Improving a nanobody against a DUF2199 protein

The target is a DUF2199 domain-containing protein from Xanthomonadaceae, and the sequence used here may be just one domain of it. Its binding site is mostly loops, flanked by strands and a helical stretch, and mixes acidic side chains with hydrophobic ones.

Target sequence: MKAAMSGETMLPCSCCGELVALSDMEYSFTFPDAYHALDNAARCAPDTFCDANFCAIGGGQLFVRGVIPLPVEGGGDYCIGAWVELVEHDWRLARMMWDEPGNDRVPEFAGTLANHIPRVYEFSTLGLELRVQLHDDTRPTFRLLDSGHPLEDEQRQGITPHRAAFFTGLPDLD

Starting nanobody: DVQLVESGGGLVQPGGSLRLSCAASESSFSTRSMAWYRQGPGEQRELVAVIYARGRTDYADSVKGRFTISRDNAKNMVYLLMSNLRPEDTAVYYCNRGRSGPWGQGTQVTVSS

Here is the predicted structure of the unmutated complex.
């Protein structure tokens, strides 16, 4: 065996009483679902683009990338990388502020989750209502509003290390 | 300070239909999602259907194609149209914004031949 395991943290899990190995790997989406669904011609259309942090489709749908932090027992967060749709005013403000100081003082934006997490939940995560907080030196964070969806329950209550390891093992959609 | 009043339940034969209503007193009703839950005898309350502020809907697998959630924001009303009812749909039905109370009294739906 030539590869050493790296980036693993051992945490005790209250669900089973065992130490669980967690990698640093993040479950994340490369694109908003609406952009992922476009063929190559549509992706090349005027006013359509997707870079590492921002996406626009035909000038009508506007997205920002960030993370949904899920608190983990024992400390720290497991972050799901995802995209959120914003109204134009807030999207433009996020772009203008991206490389400027003071993002922590920008009031939260309203947004909706732009990714469906497959095979985890009975109800789709697409369209979940949330708030976006900008930060100066890290990605925006997304806080789900209580809509009865279990993802919000997990964000509010926290997850076990075993649950965090489960998310690490999910296949990327992109 | 939120009041939720469910109505429209009753006794119905299998295959029948009912329309449940939910009146909400909160003035911010139109800016948030609303949902129907149900609780059968000895069971935990479960999410049945959700309607988001922007109008998108979603349903539990057990009711897809049979139930339709809708809202009237001008009247602060949420509805659940239940069609092709089955005995397993027997429950007390509640509306709420999320899982955090307060809960109304609910409305009983009984599907029995």
């Amino acid at each position: 065996m030539k590869a050493a395991m790296s980036g693993e943290t051992m945490l005790p899990c209250s669900c089973c009483g065992e130490l669980v190995a967690l990698s640093d790997m993040e479950y994340s989406f490369t694109f908003p679902d609406a952009y992922h669904a476009l063929d190559n011609a549509a992706r090349c259309a005027p006013d359509t683009f997707c870079d590492a942090n921002f996406c626009a489709i035909g000038g009508g749908q506007l997205f920002v990338r960030g993370v949904i932090p899920l608190p983990v027992e024992g400390g720290g967060d497991y972050c799901i990388g995802a995209w959120v749709e914003l109204v134009e005013h807030d999207w433009r403000l996020a772009r203008m502020m991206w490389d400027e100081p003071g993002n922590d003082r920008v009031p939260e934006f309203a947004g909706t989750l732009a990714n469906h997490i497959p095979r985890v939940y009975e109800f789709s995560t697409l369209g979940l209502e949330l708030r976006v907080q900008l930060h100066d030196d890290t990605r925006p964070t997304f806080r789900l509003l209580d809509s009865g969806h279990p993802l919000e329950d997990e964000q509010r209550q926290g997850i076990t290390p075993h649950r965090a390891a489960f998310f690490t093992g999910l296949p990327d959609l992109d | 300070d939120v009041q939720l009043v469910e109505s429209g339940g009753g006794l119905v034969q299998p295959g029948g239909s009912l329309r449940l209503s939910c009146a909400a007193s909160e003035s911010s009703f139109s800016t948030r999602s609303m949902a129907w839950y149900r609780q059968g005898p000895g069971e935990q309350r479960e999410l049945v259907a959700v309607i988001y502020a922007r109008g998108r809907t979603d349903y539990a697998d057990s009711v897809k194609g049979r139930f339709t959630i809708s809202r009237d924001n001008a009247k602060n009303m949420v509805y659940l149209l239940m069609s092709n009812l089955r005995p397993e749909d027997t429950a007390v039905y509640y509306c709420n914004r999320g899982r955090s109370g307060p809960w109304g009294q609910g409305t009983q739906v009984t599907v029995s031949s």

Residues are numbered sequentially along each chain, not by an antibody scheme. All structures and binding effects here come from a computer model, and none is measured.

At the start, the nanobody's CDR1 meets target E129, L145 and D146, and its CDR3 reaches D146, G148 and D153. CDR2 lies along target F123 to L128, while framework residues L47 and A60 also rest on F123. Every mutation is in the nanobody, and each mutant is built from and compared with the best design so far, initially the starting sequence.

The first mutant, S33R with R56L and Y59I, scores far below the start. S33 hydrogen-bonds through its backbone to target E129, R56 lies against target L126 and bonds to its backbone, and Y59 only grazes F123. Leucine cannot make the side-chain bond of R56, and arginine may crowd position 33. The model cannot place this mutant reliably, however, so its new contacts are unknown.

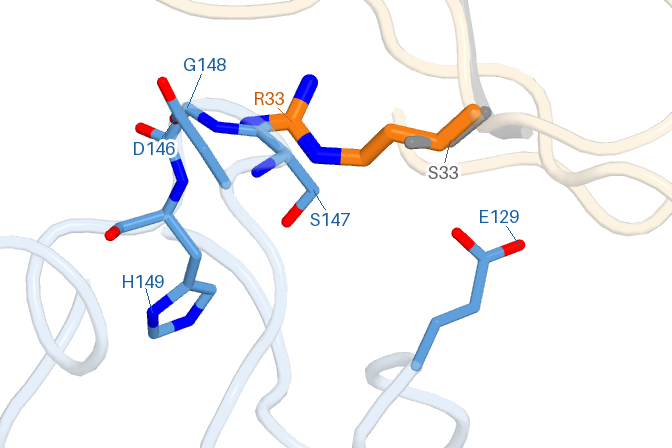
S33R overlaid on the earlier pose near target E129, D146 and S147, with the old side chain gray, the new one orange and target residues blue. In every panel, a dashed line is a polar contact in that particular model; the text goes by what most predictions agree on, which may be fewer bonds.

Combining R32K, R54L and S100K is predicted to weaken binding greatly. R32 forms a salt bridge with target E129, rests on L145 and bonds to the backbone of D146. S100 also bonds to D146, while R54 just brushes E85 and T112. Lysine keeps the charge at 32 but has less reach and fewer hydrogen-bond donors. No dependable pose emerges, and no one mutation can be blamed.

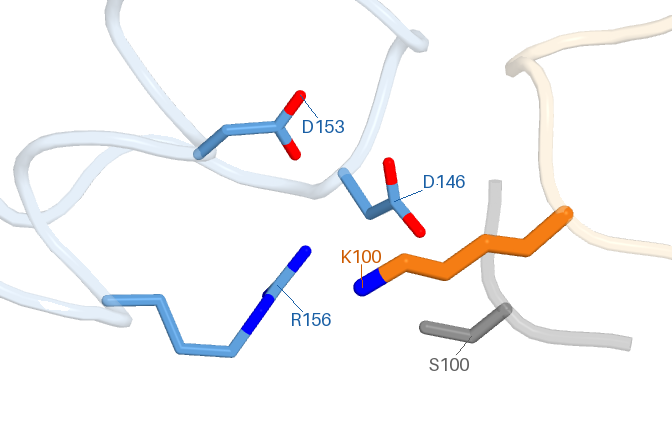
S100K with target D146, D153 and R156.

S33T, R97Q and G98A together score far below the start. R97 and G98 make only slight contact around target D146 and S147. The mutations add bulk at 33 and 98 and remove a positive charge near an acidic loop. Any of these could account for the uncertain placement.

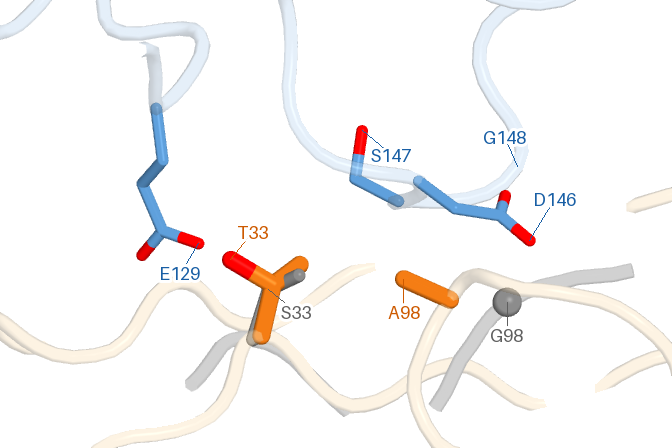
S33T and G98A overlaid on the earlier pose, with target E129, D146, S147 and G148.

With R32K, G98N and R99S, predicted binding diminishes sharply. R99 bonds to target D146 and G148, lies against G148 and forms a salt bridge with D153, which serine cannot replace. Both CDR1 and CDR3 are altered where they meet the target's D146 loop, and the mutant finds no settled position.

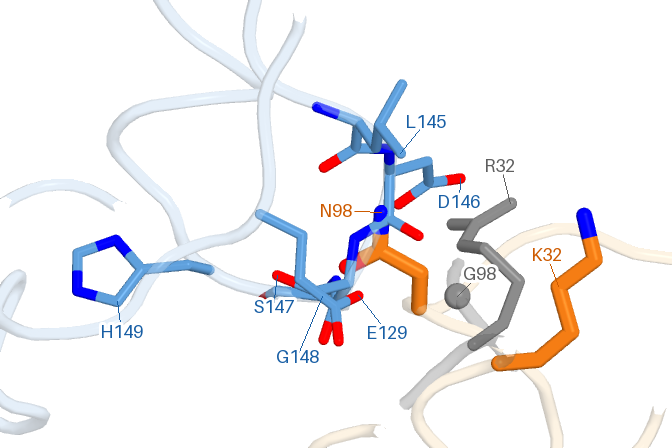
R32K and G98N overlaid on the earlier pose, with target E129 and L145 through H149.

R99K alone is predicted to weaken binding greatly. The charge is preserved, yet the model loses a clear pose. This suggests that arginine's flat, branched tip matters, since it can donate hydrogen bonds to the backbone of target G148 and to D153 in a way that lysine's single amino group may not match.

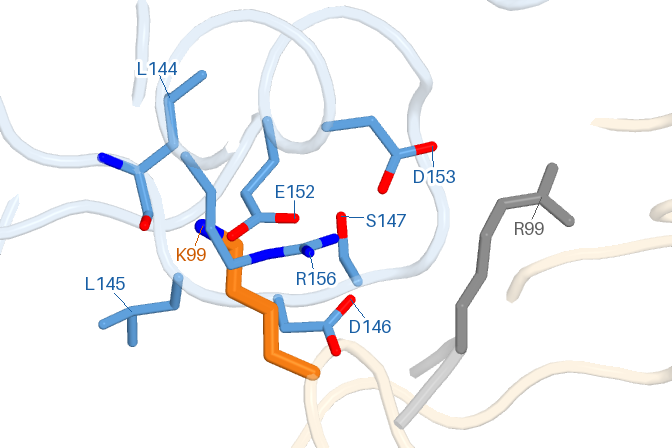
R99K overlaid on the earlier pose, with target D146, E152, D153 and R156.

The mutant carrying R32L, Y52H and R99V falls far below the start. Leucine and valine cannot form the salt bridges to target E129 and D153, and histidine offers a smaller ring where Y52 rests on L128. The pose is unresolved, and the three effects cannot be separated.

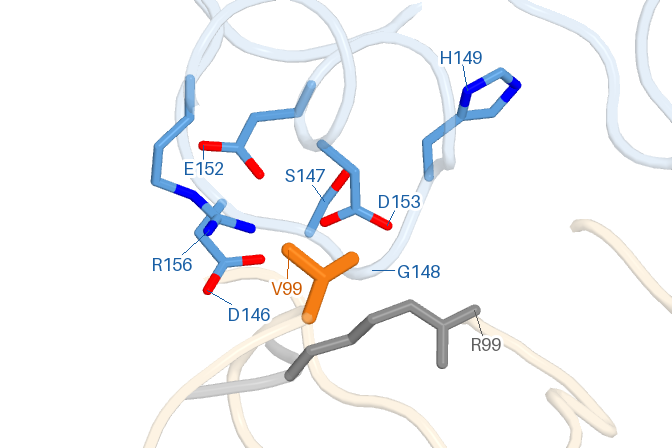
R99V overlaid on the earlier pose, with target D146, G148 and D153.

Y52F brings a large drop in predicted binding and leaves the placement in doubt. It removes only a hydroxyl group, keeping the ring that lies against target L128, so the known contact does not explain the result. This position may prefer a polar tip.

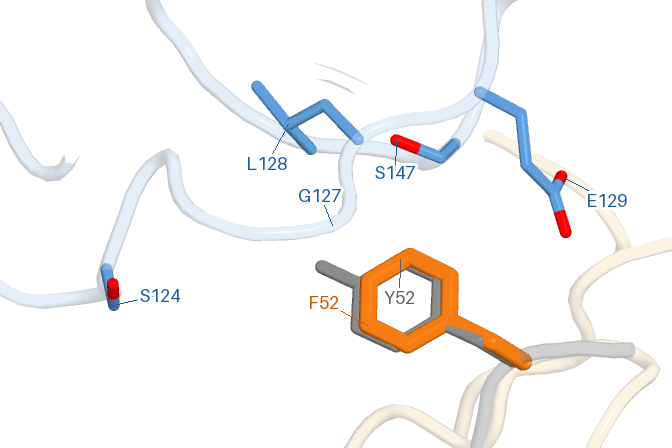
Y52F overlaid on the earlier pose, with target S124, G127, L128, E129 and S147.

R54F, Y59H and R97V together score far below the start, with no trustworthy pose. All three original residues touch the target only lightly, so their contacts give little explanation. Losing two positive charges, near target E85 and D146, may reduce attraction to this acidic surface.

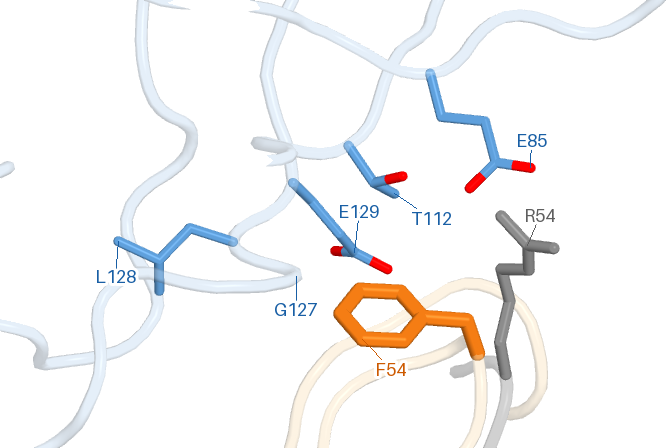
R54F with target E85, T112 and E129.

D58G is predicted to diminish binding greatly. D58 lies against target F123 and hydrogen-bonds to the backbone of S124. Glycine has no side chain for either role and may loosen CDR2, which could be why the model no longer docks the nanobody with any certainty.

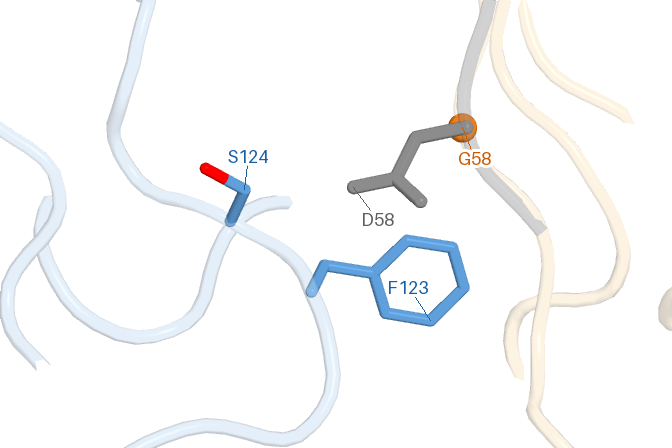
D58G overlaid on the earlier pose, with target F123 and S124.

The combination of R32F, A53G and Y59I lands far below the start. Phenylalanine might still cover target L145, but it cannot offer arginine's polar contacts with E129 and D146. A53 and Y59 only skim E129 and F123. With no firm pose, the part each mutation plays stays open.

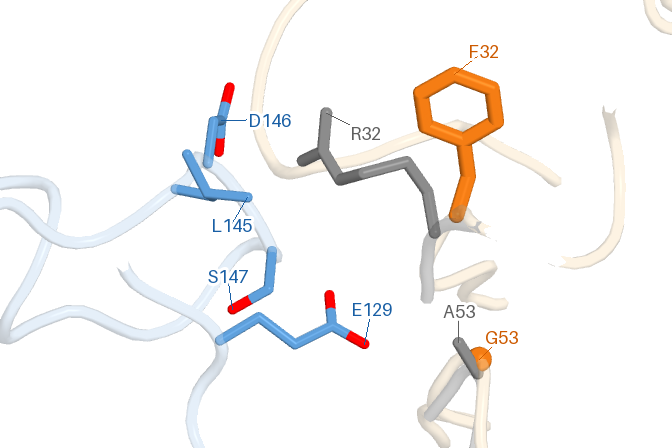
R32F and A53G overlaid on the earlier pose, with target E129, L145, D146 and S147.

S30L with A53S and R99S is predicted to weaken binding greatly, and again the placement is unreliable. S30 has no lasting contact with the target and A53 very little. The most evident loss is the R99 side chain and its bridge to target D153, though the other mutations may contribute.

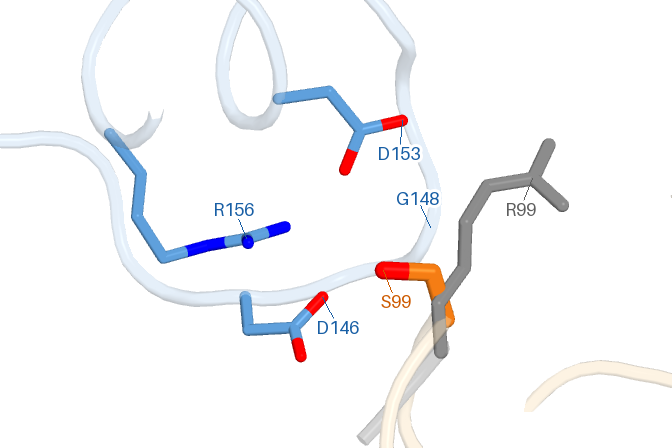
R99S overlaid on the earlier pose, with target D146, G148, D153 and R156.

R99S by itself scores below the start, by a clear but smaller margin. Serine is too short to span target G148 and D153, has no charge, and yields no convincing pose. Lysine and serine have now each lowered the prediction on their own, which points to a need for arginine here.

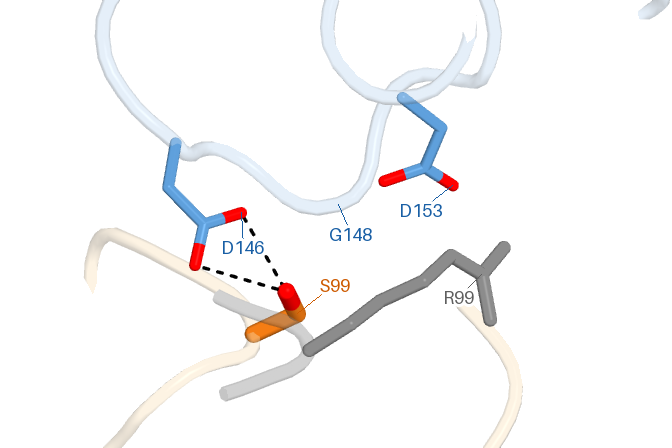
R99S with target D146, G148 and D153.

For G98R, the model predicts much weaker binding. G98 sits close to target D146, S147 and G148 while hardly touching them. A large side chain may not fit, or CDR3 may need glycine's flexibility. The pose is too uncertain to tell which.

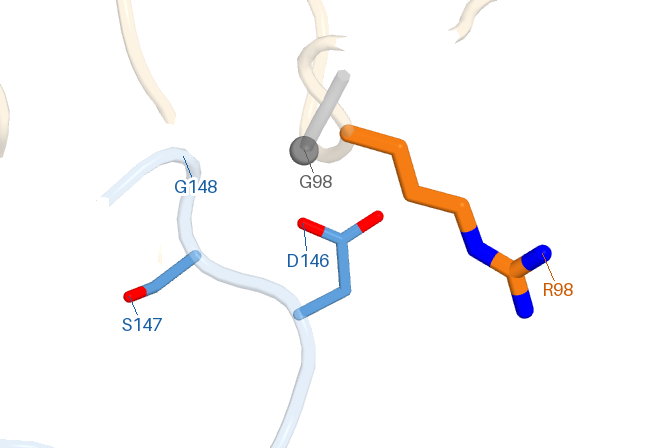
G98R overlaid on the earlier pose, with target D146, S147 and G148.

S100R is predicted to strengthen binding greatly. Serine bonds to target D146 through both backbone and side chain. Arginine keeps the backbone bond, lies against D146 and R156, and reaches E152 to form a salt bridge. That extra reach appears to outweigh the nearby positive charge of target R156. Nanobody R32 and S33 also gain hydrogen bonds to target S147. The earlier S100K came with other mutations, so it does not show whether lysine could do the same. S100R is carried forward in the best design so far.

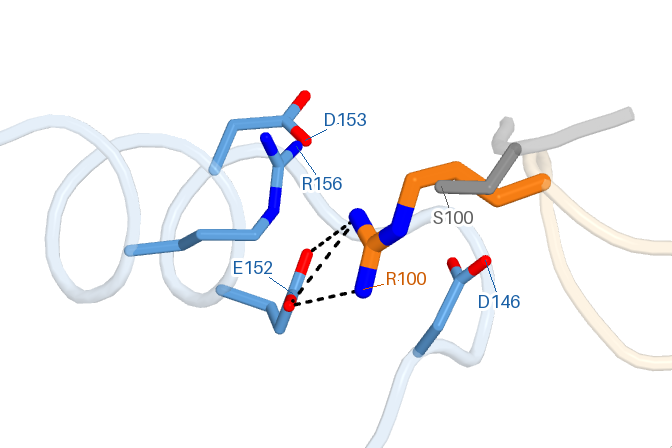
S100R with target D146, E152, D153 and R156.

Adding Y52R, A53S and R56I is predicted to boost binding by another large step. Y52 rests on target G127 and L128, whereas R52 keeps the G127 contact and bonds to the backbone of S147, consistent with a preference for a polar tip. A53 has no steady contact in the S100R design, but S53 nestles against E129 and hydrogen-bonds to it through backbone and side chain. I56 gives up the bond to the backbone of L126 while staying against that residue, a natural hydrophobic pairing.

Elsewhere, nanobody R54 settles onto target T112 and bonds to it, and R99 regains its bridge to D153, which is missing in the S100R model. R32 loses its contact with E129, and S33 its bond to S147. No single mutation can take the credit, and A53S also appeared in a mutant that scored poorly. All three are carried forward.

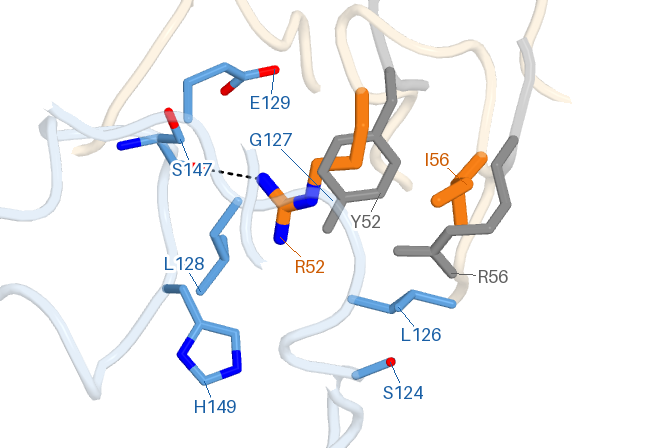
Y52R and R56I with target L126, G127, L128, E129 and S147.

S33G scores about level with the best design so far. Glycine keeps the backbone bond to target E129 but loses serine's side-chain bond to it and the contact with S147. Nanobody R32 recovers its salt bridge with E129, which may compensate. Meanwhile R52 shifts its bond from target S147 to S124, and R100 loses a salt bridge with D146. The serine side chain seems dispensable, but with no gain the mutation is not kept.

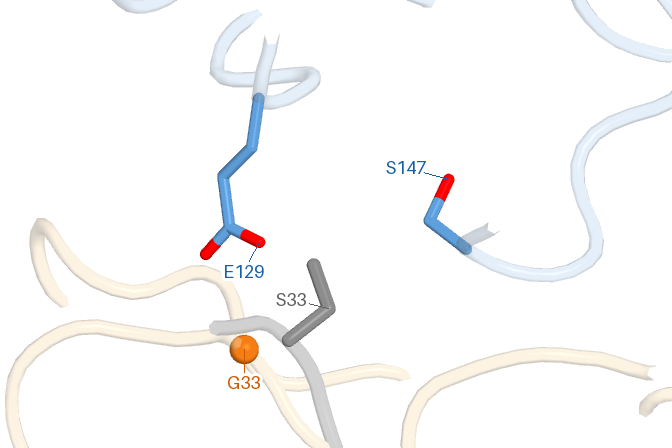
S33G with target E129 and S147.

S33Y, R97K and R99L together score far below the best design so far. Tyrosine puts a large ring where serine fits between target E129 and S147, and leucine cannot bridge to D153. R97 has only glancing contact with the D146 loop. The model finds no reliable pose, so the cause is uncertain, though the result agrees with the other replacements of R99.

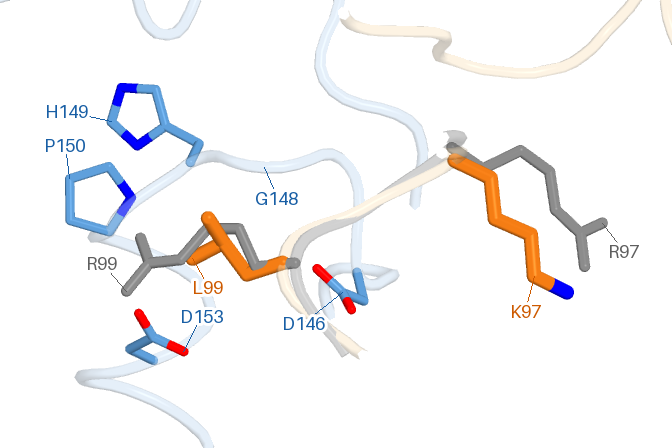
R99L and R97K overlaid on the earlier pose, with target D146, G148, H149 and D153.

The best design overall carries Y52R, A53S, R56I and S100R. It scores far above the start, and its interface is modelled with confidence.

Final nanobody: DVQLVESGGGLVQPGGSLRLSCAASESSFSTRSMAWYRQGPGEQRELVAVIRSRGITDYADSVKGRFTISRDNAKNMVYLLMSNLRPEDTAVYYCNRGRRGPWGQGTQVTVSS

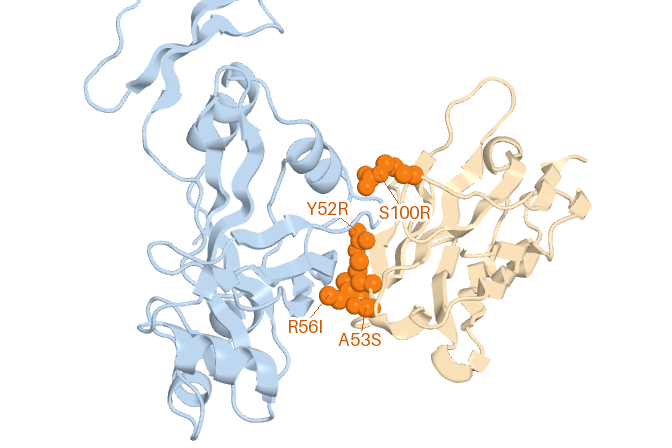
The final complex, with the target pale blue, the nanobody pale orange and the side chains that differ from the start as orange spheres.

The predictions favor a binder that meets this target's acidic patch with arginines at 99 and 100, R99 reaching target D153 and R100 reaching D146 and E152. They favor glycine just before them at 98, and D58 against target F123 and S124, with L47, V50 and A60 also covering F123. In the rest of CDR2, the favored set is a long polar side chain at 52, a small hydrogen-bonding one at 53 beside target E129, and a hydrophobic one at 56 on L126, though these were only tested as a group. R32 on target L145 and D146, and R54 on E85 and T112, seem worth keeping, but neither was changed alone. Position 33 accepts serine or glycine, and larger residues there appeared only in poorly scoring combinations.

The predictions argue against replacing R99, even with lysine, and against arginine at 98, glycine at 58 or phenylalanine at 52. Positive charge appears to help where a side chain has both the room and the shape to reach an acidic partner.